The target is a DUF2642 domain-containing protein from Aneurinibacillus sp. Ricciae_BoGa-3.

Target sequence: MYYPMFFYASPVSNQVGYAREQTPKTPFMDHLTTQIGNVIFVATPIGVIKGTLEAIFSDSILVKSNAAPYHIRLEQIIYFTY

Starting antibody Fv, numbered sequentially along each chain: VH: QVQLQESGPGLVKPSETLSLTCTVSGGVKISSLLGWGWIRQPPGKGLEWIGSIVNQEYTVYNPSLKSRVTISVDTSKNQFSLKMNSMTAADTAVYYCARLLPPEPTDDNPVGTIYFDYWGQGTLVTVSS VL: QSALTQPPSVSGAPGQRVAISCTGSSANIGAGADVHWYQQLPRTAPKLLIYGRTKRPSGVPDRFSGSQSGTSASLVITGLQPEDEADYFCQSVDFSLNAAVFGTGTKVTVL

Predicted structure:
């Protein structure tokens, strides 16, 4: 069972001197990455969305269902399951 | 059986801050993985969602009210609260607290949205000088 | 501007069928968001009537049914009873607002 304590820890750093900004990797983000191409359930404060995890961005994910594509901000994710 | 009861002042002056508290009883703890919301209804009008707090941590607010609303939890008293700044006559309404749950999505119904399964009785808040 | 629009009123005689529409958009119902329904008897708090498009909580009679398709949802009351005279609200989520949204409300009158 996945609880909120394992979801993302930090936003991307905007420190001076970085050539390219990298999203910090956490166990939550690593686990989420393994699910690219798979169906997942994403819990947010306004609902639970079921769809295929199509992409992961620095601050959001793309989940696609038959009804619509959903761009979900990482900060809005309480947990995911599969 | 879950019970919710609103408490707070029935009269607020323009420009002042409204503070309401909802006490949760009937064997359910506010610290559960459930959500808790505030909804208001101006006299003779429809329902307007104000905001919710989920899993004690994740707040979401009506965009039209977000700048002046705060929802918080007090687990020791099994209560959650609404603070709304800069009250005006347009904010006169019955204020309800409610428990919220999402249904589980399916292939046919891919988005389970939050809904409010238990409501308090409501408390009238009048904004008047 | 409400994201979910309902007719202001509908009426029917006892025993008849009434239907209440809830019209949304591609930002809410059309994006697959489930619709829920609430009954509000005069001077009382709303009560959950239908959730998850079609499901009835315990204690809600089976003459109440819900459906959802496209950008709209519907609540149907068959076998209309005098005690069904109330205000009815649909509710869903709007993804563009990141918000729960209620319909405009419908008064059901039993003739």
């Amino acid at each position: 069972m996945y609880y909120p304590m394992f979801f993302y820890a930090s936003p991307v750093s905007n420190q001076v001197g970085y050539a390219r900004e990298q999203t910090p990797k956490t166990p939550f983000m690593d686990h989420l990455t393994t699910q690219i191409g798979n169906v997942i359930f994403v819990a947010t404060p306004i609902g639970v969305i079921k769809g295929t995890l199509e992409a992961i961005f620095s601050d959001s994910i793309l989940v696609k269902s038959n009804a619509a594509p959903y761009h979900i901000r990482l900060e809005q994710i309480i947990y995911f399951t599969y | 059986q879950v019970q919710l009861q609103e408490s707070g002042p029935g009269l607020v002056k323009p420009s002042e801050t409204l503070s309401l508290t909802c006490t949760v009883s009937g064997g359910v703890k506010i610290s559960s993985l459930l959500g808790w919301g505030w909804i208001r209804q101006p006299p003779g009008k429809g329902l307007e969602w104000i905001g919710s707090i989920v899993n004690q941590e994740y707040t979401v607010y009506n965009p039209s009210l977000k700048s002046r609303v705060t929802i918080s939890v007090d687990t020791s008293k099994n209560q959650f609260s609404l603070k709304m700044n800069s009250m005006t006559a347009a904010d006169t309404a019955v204020y309800y607290c409610a428990r919220l749950l999402p249904p589980e999505p399916t292939d046919d119904n891919p988005v389970g949205t939050i809904y409010f399964d238990y409501w308090g009785q409501g408390t009238l808040v009048t904004v008047s000088s | 501007q409400s994201a979910l629009t309902q007719p202001p009123s509908v009426s029917g005689a006892p025993g008849q069928r009434v239907a209440i529409s809830c019209t949304g958009s591609s930002a809410n119902i059309g994006a697959g968001a489930d619709v829920h329904w609430y009954q509000q008897l005069p001077r009382t708090a709303p009560k959950l009537l239908i959730y998850g498009r079609t499901k009835r909580p315990s204690g809600v009679p089976d003459r109440f049914s819900g459906s959802q398709s496209g950008t709209s949802a519907s609540l149907v009351i068959t076998g209309l009873q005098p005690e069904d005279e109330a205000d009815y609200f649909c509710q869903s989520v709007d993804f563009s607002l990141n918000a729960a949204v209620f319909g405009t409300g419908t008064k059901v009158t039993v003739l």

Every structure and binding outcome here is a computed prediction, with no experimental measurement behind it.

The first candidate combines heavy-chain L33→I in CDR-H1 with light-chain N98→Y in CDR-L3. L33 has no stable contact with the target, and N98 only grazes target I46 and Q76. The pair is computed to be neutral, so the starting design remains the parent, the best design so far and the basis for the next candidate. In a shifted pose, I33 meets target Y79, while Y98 lies against target Y8, A9, I46 and Q76 and hydrogen-bonds to Q76. These added contacts bring no net predicted gain.

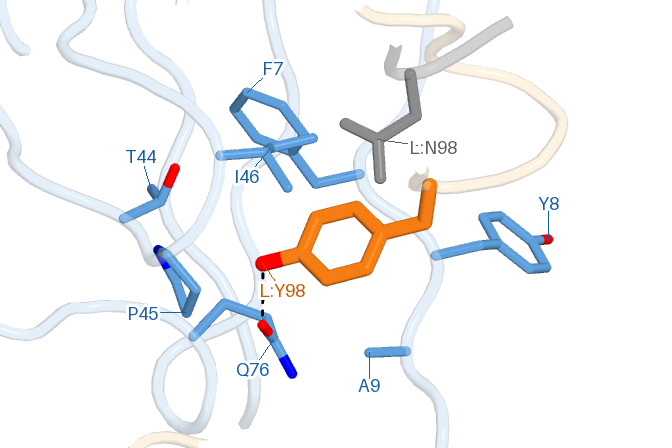
Light-chain N98→Y near target Y8, A9, I46 and Q76, with the old side chain gray, the new one orange and target residues blue. Each close-up shows one of several predicted models, with close polar atoms joined by dashes; only those that persist from model to model count as bonds in the text.

Heavy-chain I114→P alters a CDR-H3 residue that both rests on target I46 and forms a backbone hydrogen bond with it. This replacement is computed to be unfavorable and is dropped. Proline still touches I46, but the hydrogen bond disappears, as does the contact of light-chain F95 with I46. Proline has no amide hydrogen to donate, and here nothing appears to compensate.

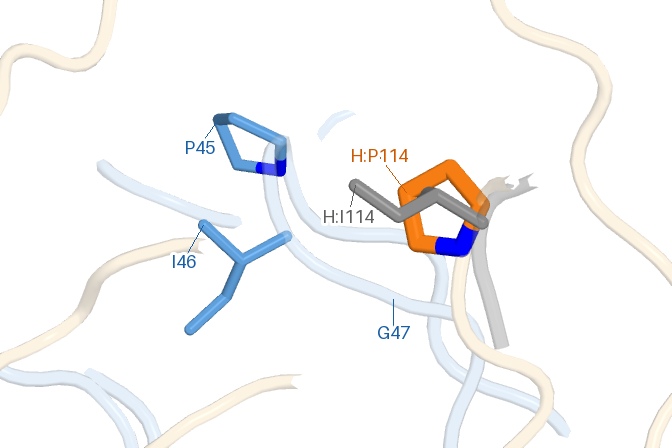
Heavy-chain I114→P beside target P45, I46 and G47.

The next candidate pairs heavy-chain I114→P with heavy-chain N55→L in CDR-H2. In the parent, I114 holds target I46 and N55 brushes target I78. The computed result is unfavorable, and the parent stays. No reliable pose emerges, so contacts cannot explain the result.

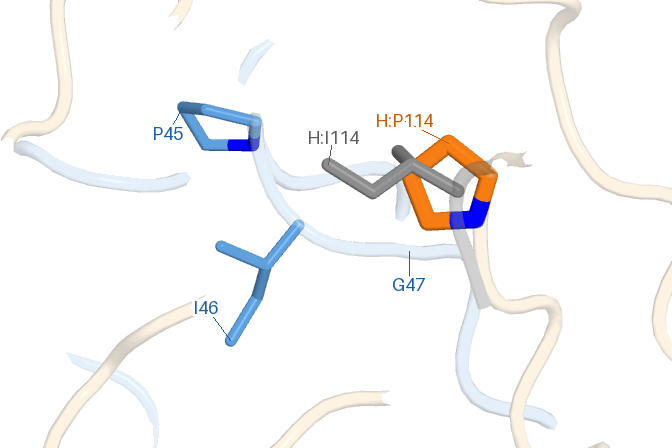
Heavy-chain I114→P, overlaid on the parent's pose, near target P45, I46 and G47.

Heavy-chain Y58→I changes a CDR-H2 residue lying against target I78, and light-chain G30→R changes a CDR-L1 residue with no lasting target contact. Together they are computed to make little difference, and neither is kept. The pose moves, but I58 still meets I78 and R30 finds no steady partner. The contact with I78 may need only a nonpolar surface, which either side chain can supply.

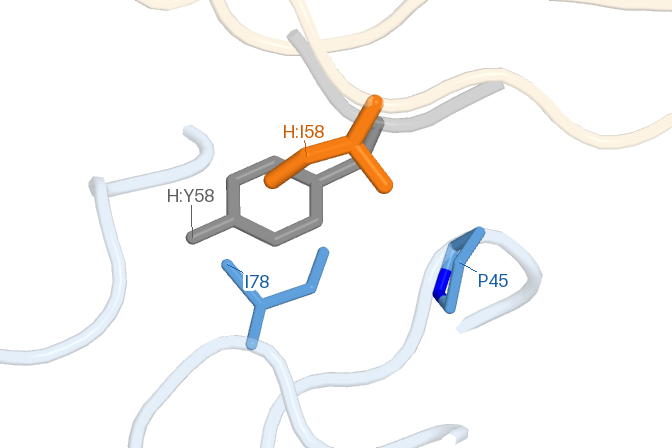
Heavy-chain Y58→I near target P45 and I78, with the parent overlaid on the new pose.

Heavy-chain P102→R, in CDR-H3, comes with light-chain N98→F. P102 rests on target V48, while N98 sits at the fringe of target I46 and Q76. This combination is computed to be favorable and becomes the parent. R102 only skims target A43, T44, V48, I78 and Y79, whereas F98 settles against target T44, P45, I46 and Q76. A nonpolar ring plausibly covers this patch better than a small amide. Still, the two effects cannot be separated, and the earlier tyrosine candidate shows that a ring here does not guarantee a gain.

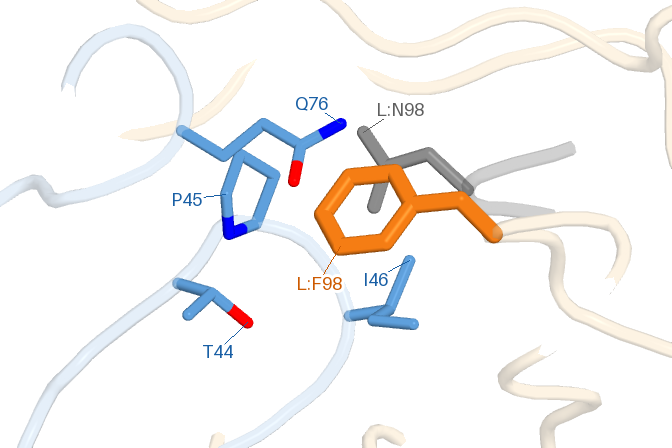
Light-chain N98→F beside target T44, P45, I46 and Q76.

Heavy-chain N55→L and I114→P are now made in this parent, where N55 again grazes target I78 and I114 has its side-chain contact and backbone bond with target I46. The pair is computed to be favorable, and both replacements are carried forward. P114 gives up the bond but lies against both I46 and G47 of the target, and L55 lightly touches target I78 and Y79. Heavy-chain E57 gains a salt bridge to target R20, while heavy-chain V54 and V111 lose target I78 and I49, respectively. The same pair was unfavorable before R102 and F98 were present, so its value depends on its surroundings. Perhaps those residues support the loop well enough for proline's rigidity to become useful.

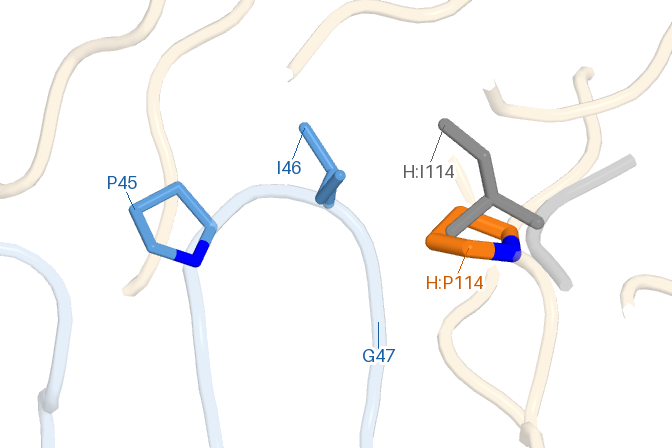
Heavy-chain I114→P with target P45, I46 and G47.

Heavy-chain P105→I is tried with light-chain G30→L. P105, in CDR-H3, sits on target strand residues F41, V48 and K50, and G30 just reaches target A67. The computed effect is strongly unfavorable, and the candidate is discarded. Although the pose shifts, both new residues keep the same partners, so contacts do not account for the loss. Proline restricts a backbone and glycine permits unusual angles, so either replacement could disturb a loop's shape.

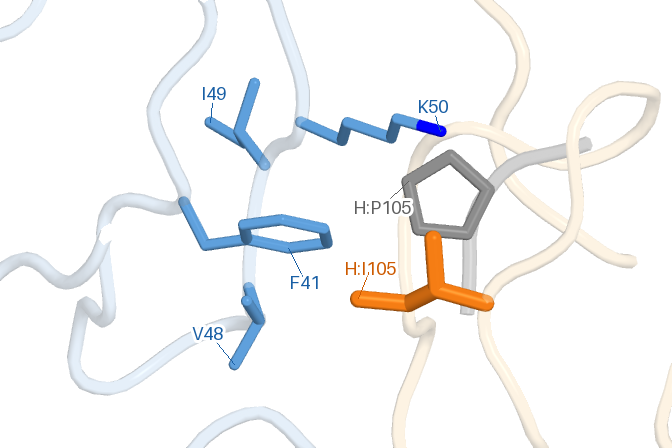
Heavy-chain P105→I beside target F41, V48, I49 and K50.

Another candidate joins heavy-chain T59→Y in CDR-H2 to light-chain V93→N in CDR-L3. T59 is in marginal contact with target P45, and V93 presses against target I46. These replacements are computed to be highly unfavorable and are not retained. The complex has no dependable pose to inspect. A polar amide beside hydrophobic I46 is one possible cause, and crowding by the large tyrosine is another.

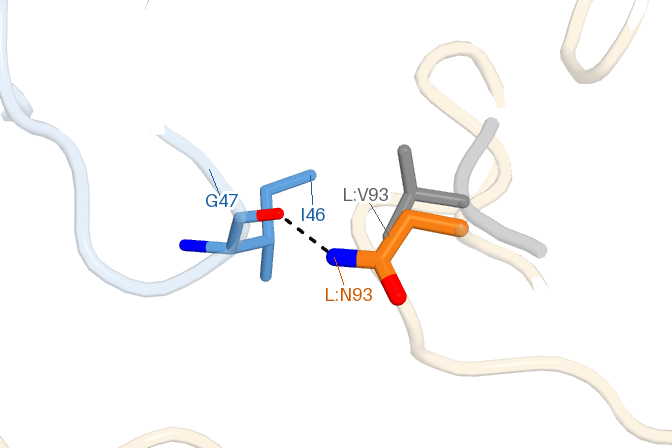
Light-chain V93→N near target I46 and G47.

Heavy-chain G112→S accompanies light-chain F98→W. G112, in CDR-H3, forms a backbone hydrogen bond with target V48, and F98 covers target T44, P45, I46 and Q76. By a large margin the pair is computed to be unfavorable, leaving the parent in place. S112 keeps the bond, and W98 hydrogen-bonds to Q76 but loses P45. As the pose shifts, some contacts form elsewhere, but heavy-chain P105, P110 and P114 lose target K50, S65 and G47, respectively. Added bulk at either site may unseat CDR-H3.

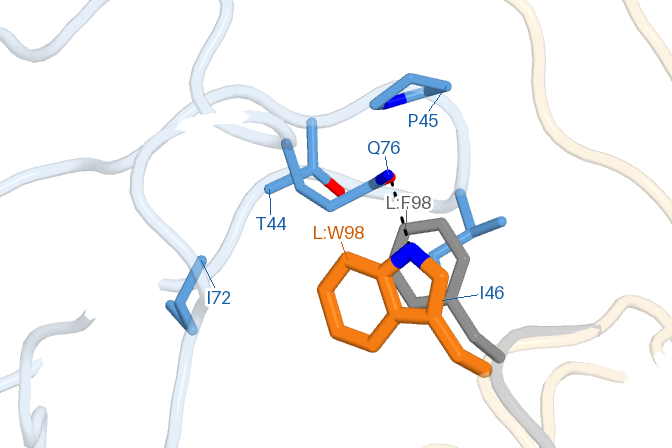
Light-chain F98→W among target T44, P45, I46, I72 and Q76.

Heavy-chain W36→L shrinks a CDR-H1 residue that has no consistent target contact. Its computed effect is neutral, and the parent keeps W36. L36 does not engage the target either. In the altered pose, heavy-chain R102 gains contacts with target G47 and V48 and a hydrogen bond to target Y79, while the salt bridge from heavy-chain E57 to target R20 is lost. These changes may roughly cancel.

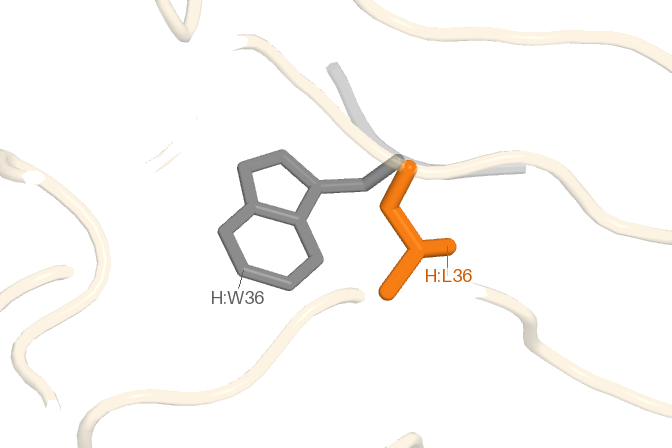
Heavy-chain W36→L, with the parent overlaid on the new pose and no target residue close enough to draw.

Heavy-chain P103→N is combined with light-chain F98→N. P103, in CDR-H3, grazes target V48, and F98 lies across target T44, P45, I46 and Q76. The candidate is computed to be unfavorable and is set aside. N103 has no steady contact, and N98 only brushes I46 and Q76. The pose shifts, and the losses include heavy-chain P114 against target G47 and light-chain F95 against target I49. Removing the ring is a likely cause, though N103 may contribute.

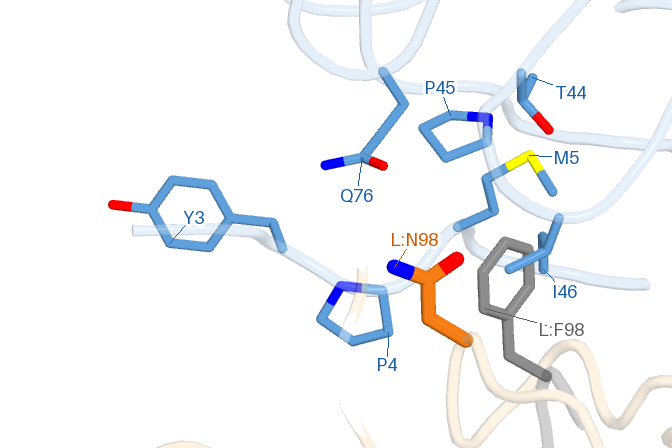
Light-chain F98→N near target T44, P45, I46 and Q76.

Heavy-chain P103→T changes that same light contact with target V48, with no accompanying replacement. It is computed to be favorable, giving a new parent. T103 has no stable target contact, but the pose changes: heavy-chain V54 and L55 now meet target Y8, and heavy-chain R102 hydrogen-bonds to the backbone of target F7. The benefit therefore seems indirect. Threonine may let CDR-H3 adopt a shape that helps its neighbors reach the target's N-terminal loop.

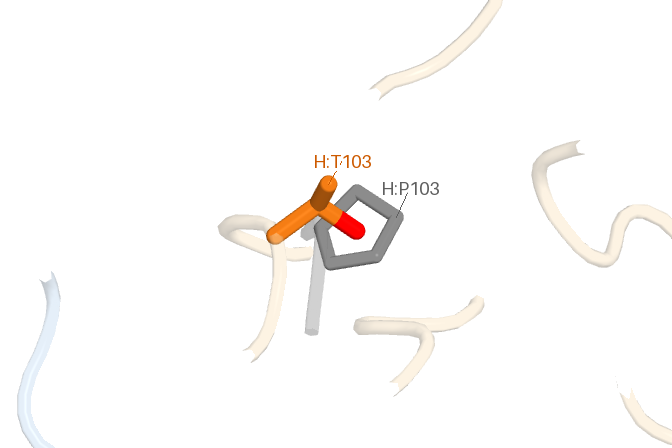
Heavy-chain P103→T, with no target residue close enough to draw.

Light-chain F95→N and F98→H alter two CDR-L3 rings together. F95 contacts target I46, I49 and Y70, and F98 contacts target T44, P45, I46 and Q76. The computed outcome is severely unfavorable, so both phenylalanines stay. No trustworthy pose is found. More polar side chains probably suit the hydrophobic surface around I46 poorly, although the individual costs are unknown.

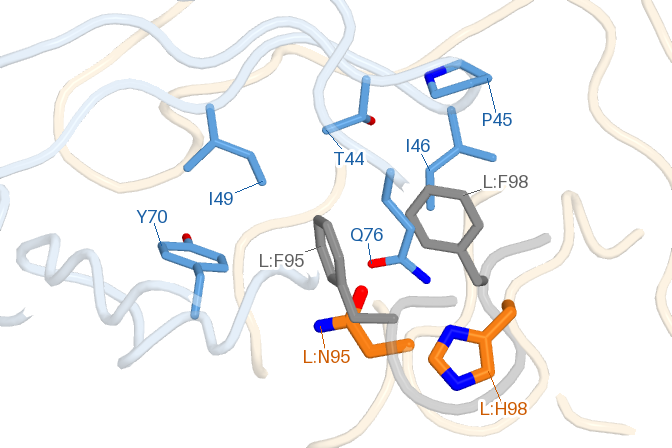
Light-chain F95→N and F98→H, overlaid on the parent's pose, near target T44, P45, I46, I49, Y70 and Q76.

Heavy-chain G112→T adds a branched side chain where the binder's backbone bonds to target V48. This single replacement is computed to be strongly unfavorable, and glycine is retained. The bond survives, but the pose shifts. Heavy-chain V111 gains target I49, while heavy-chain V54, L55 and R102 lose their new links to target Y8 and F7. Taken with the serine candidate, this suggests that the position needs glycine's small size or backbone freedom.

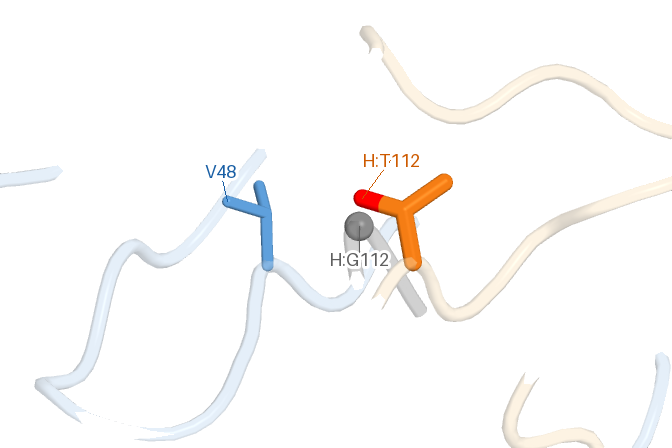
Heavy-chain G112→T beside target V48, with the parent overlaid on the new pose.

Heavy-chain L33→V is paired with heavy-chain L55→Y. In this parent, L33 touches target F6 and makes a backbone hydrogen bond with target F7, while L55 rests on target Y8. The pair is computed to be about neutral and is not adopted. With a change of pose, V33 loses steady contact and heavy-chain V54 and R102 release target Y8 and F7. Y55 instead meets target I78 and Y79, hydrogen-bonding to the latter. One set of contacts appears to substitute for the other.

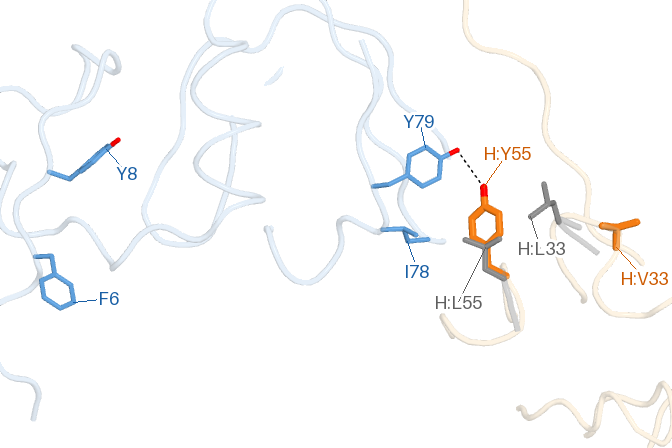
Heavy-chain L55→Y and L33→V near target F6, Y8, I78 and Y79.

The best design carries heavy-chain N55→L, P102→R, P103→T and I114→P, together with light-chain N98→F. It is computed to be far more favorable than the start, with a confidently predicted interface.

Final sequence: VH: QVQLQESGPGLVKPSETLSLTCTVSGGVKISSLLGWGWIRQPPGKGLEWIGSIVLQEYTVYNPSLKSRVTISVDTSKNQFSLKMNSMTAADTAVYYCARLLRTEPTDDNPVGTPYFDYWGQGTLVTVSS VL: QSALTQPPSVSGAPGQRVAISCTGSSANIGAGADVHWYQQLPRTAPKLLIYGRTKRPSGVPDRFSGSQSGTSASLVITGLQPEDEADYFCQSVDFSLFAAVFGTGTKVTVL

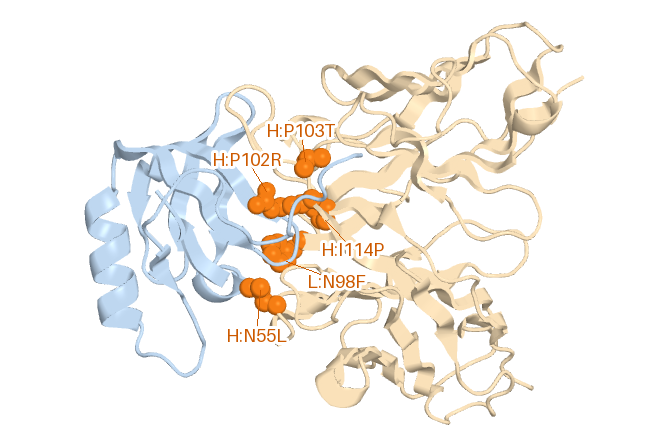
The final complex, with the target pale blue, the binder pale orange and side chains that differ from the start as orange spheres.

The predictions favor a binder that surrounds target I46 with nonpolar side chains: light-chain V93, F95 and F98, and heavy-chain V60 and P114. Along the adjoining target strand, they favor keeping the backbone bonds from heavy-chain G112 to V48 and heavy-chain P110 to K50. Heavy-chain P105 covers target F41 and V48, and acidic heavy-chain D107 pairs with target K50, although D107 itself is never varied.

The target's N-terminal loop offers a further modelled surface. Its F6, F7 and Y8 meet nonpolar heavy-chain L33, L34, V54 and L55, while heavy-chain R102 bonds to its backbone at F7 and A9, an arrangement apparently helped by threonine at heavy-chain 103.

The predictions argue against adding a side chain at heavy-chain 112 and, less directly, against polar replacements around target I46, tryptophan at light-chain 98 and losing heavy-chain P105. Proline at heavy-chain 114 is favored only in the company of heavy-chain L55 and R102 and light-chain F98, so a replacement is best judged in the design that will carry it.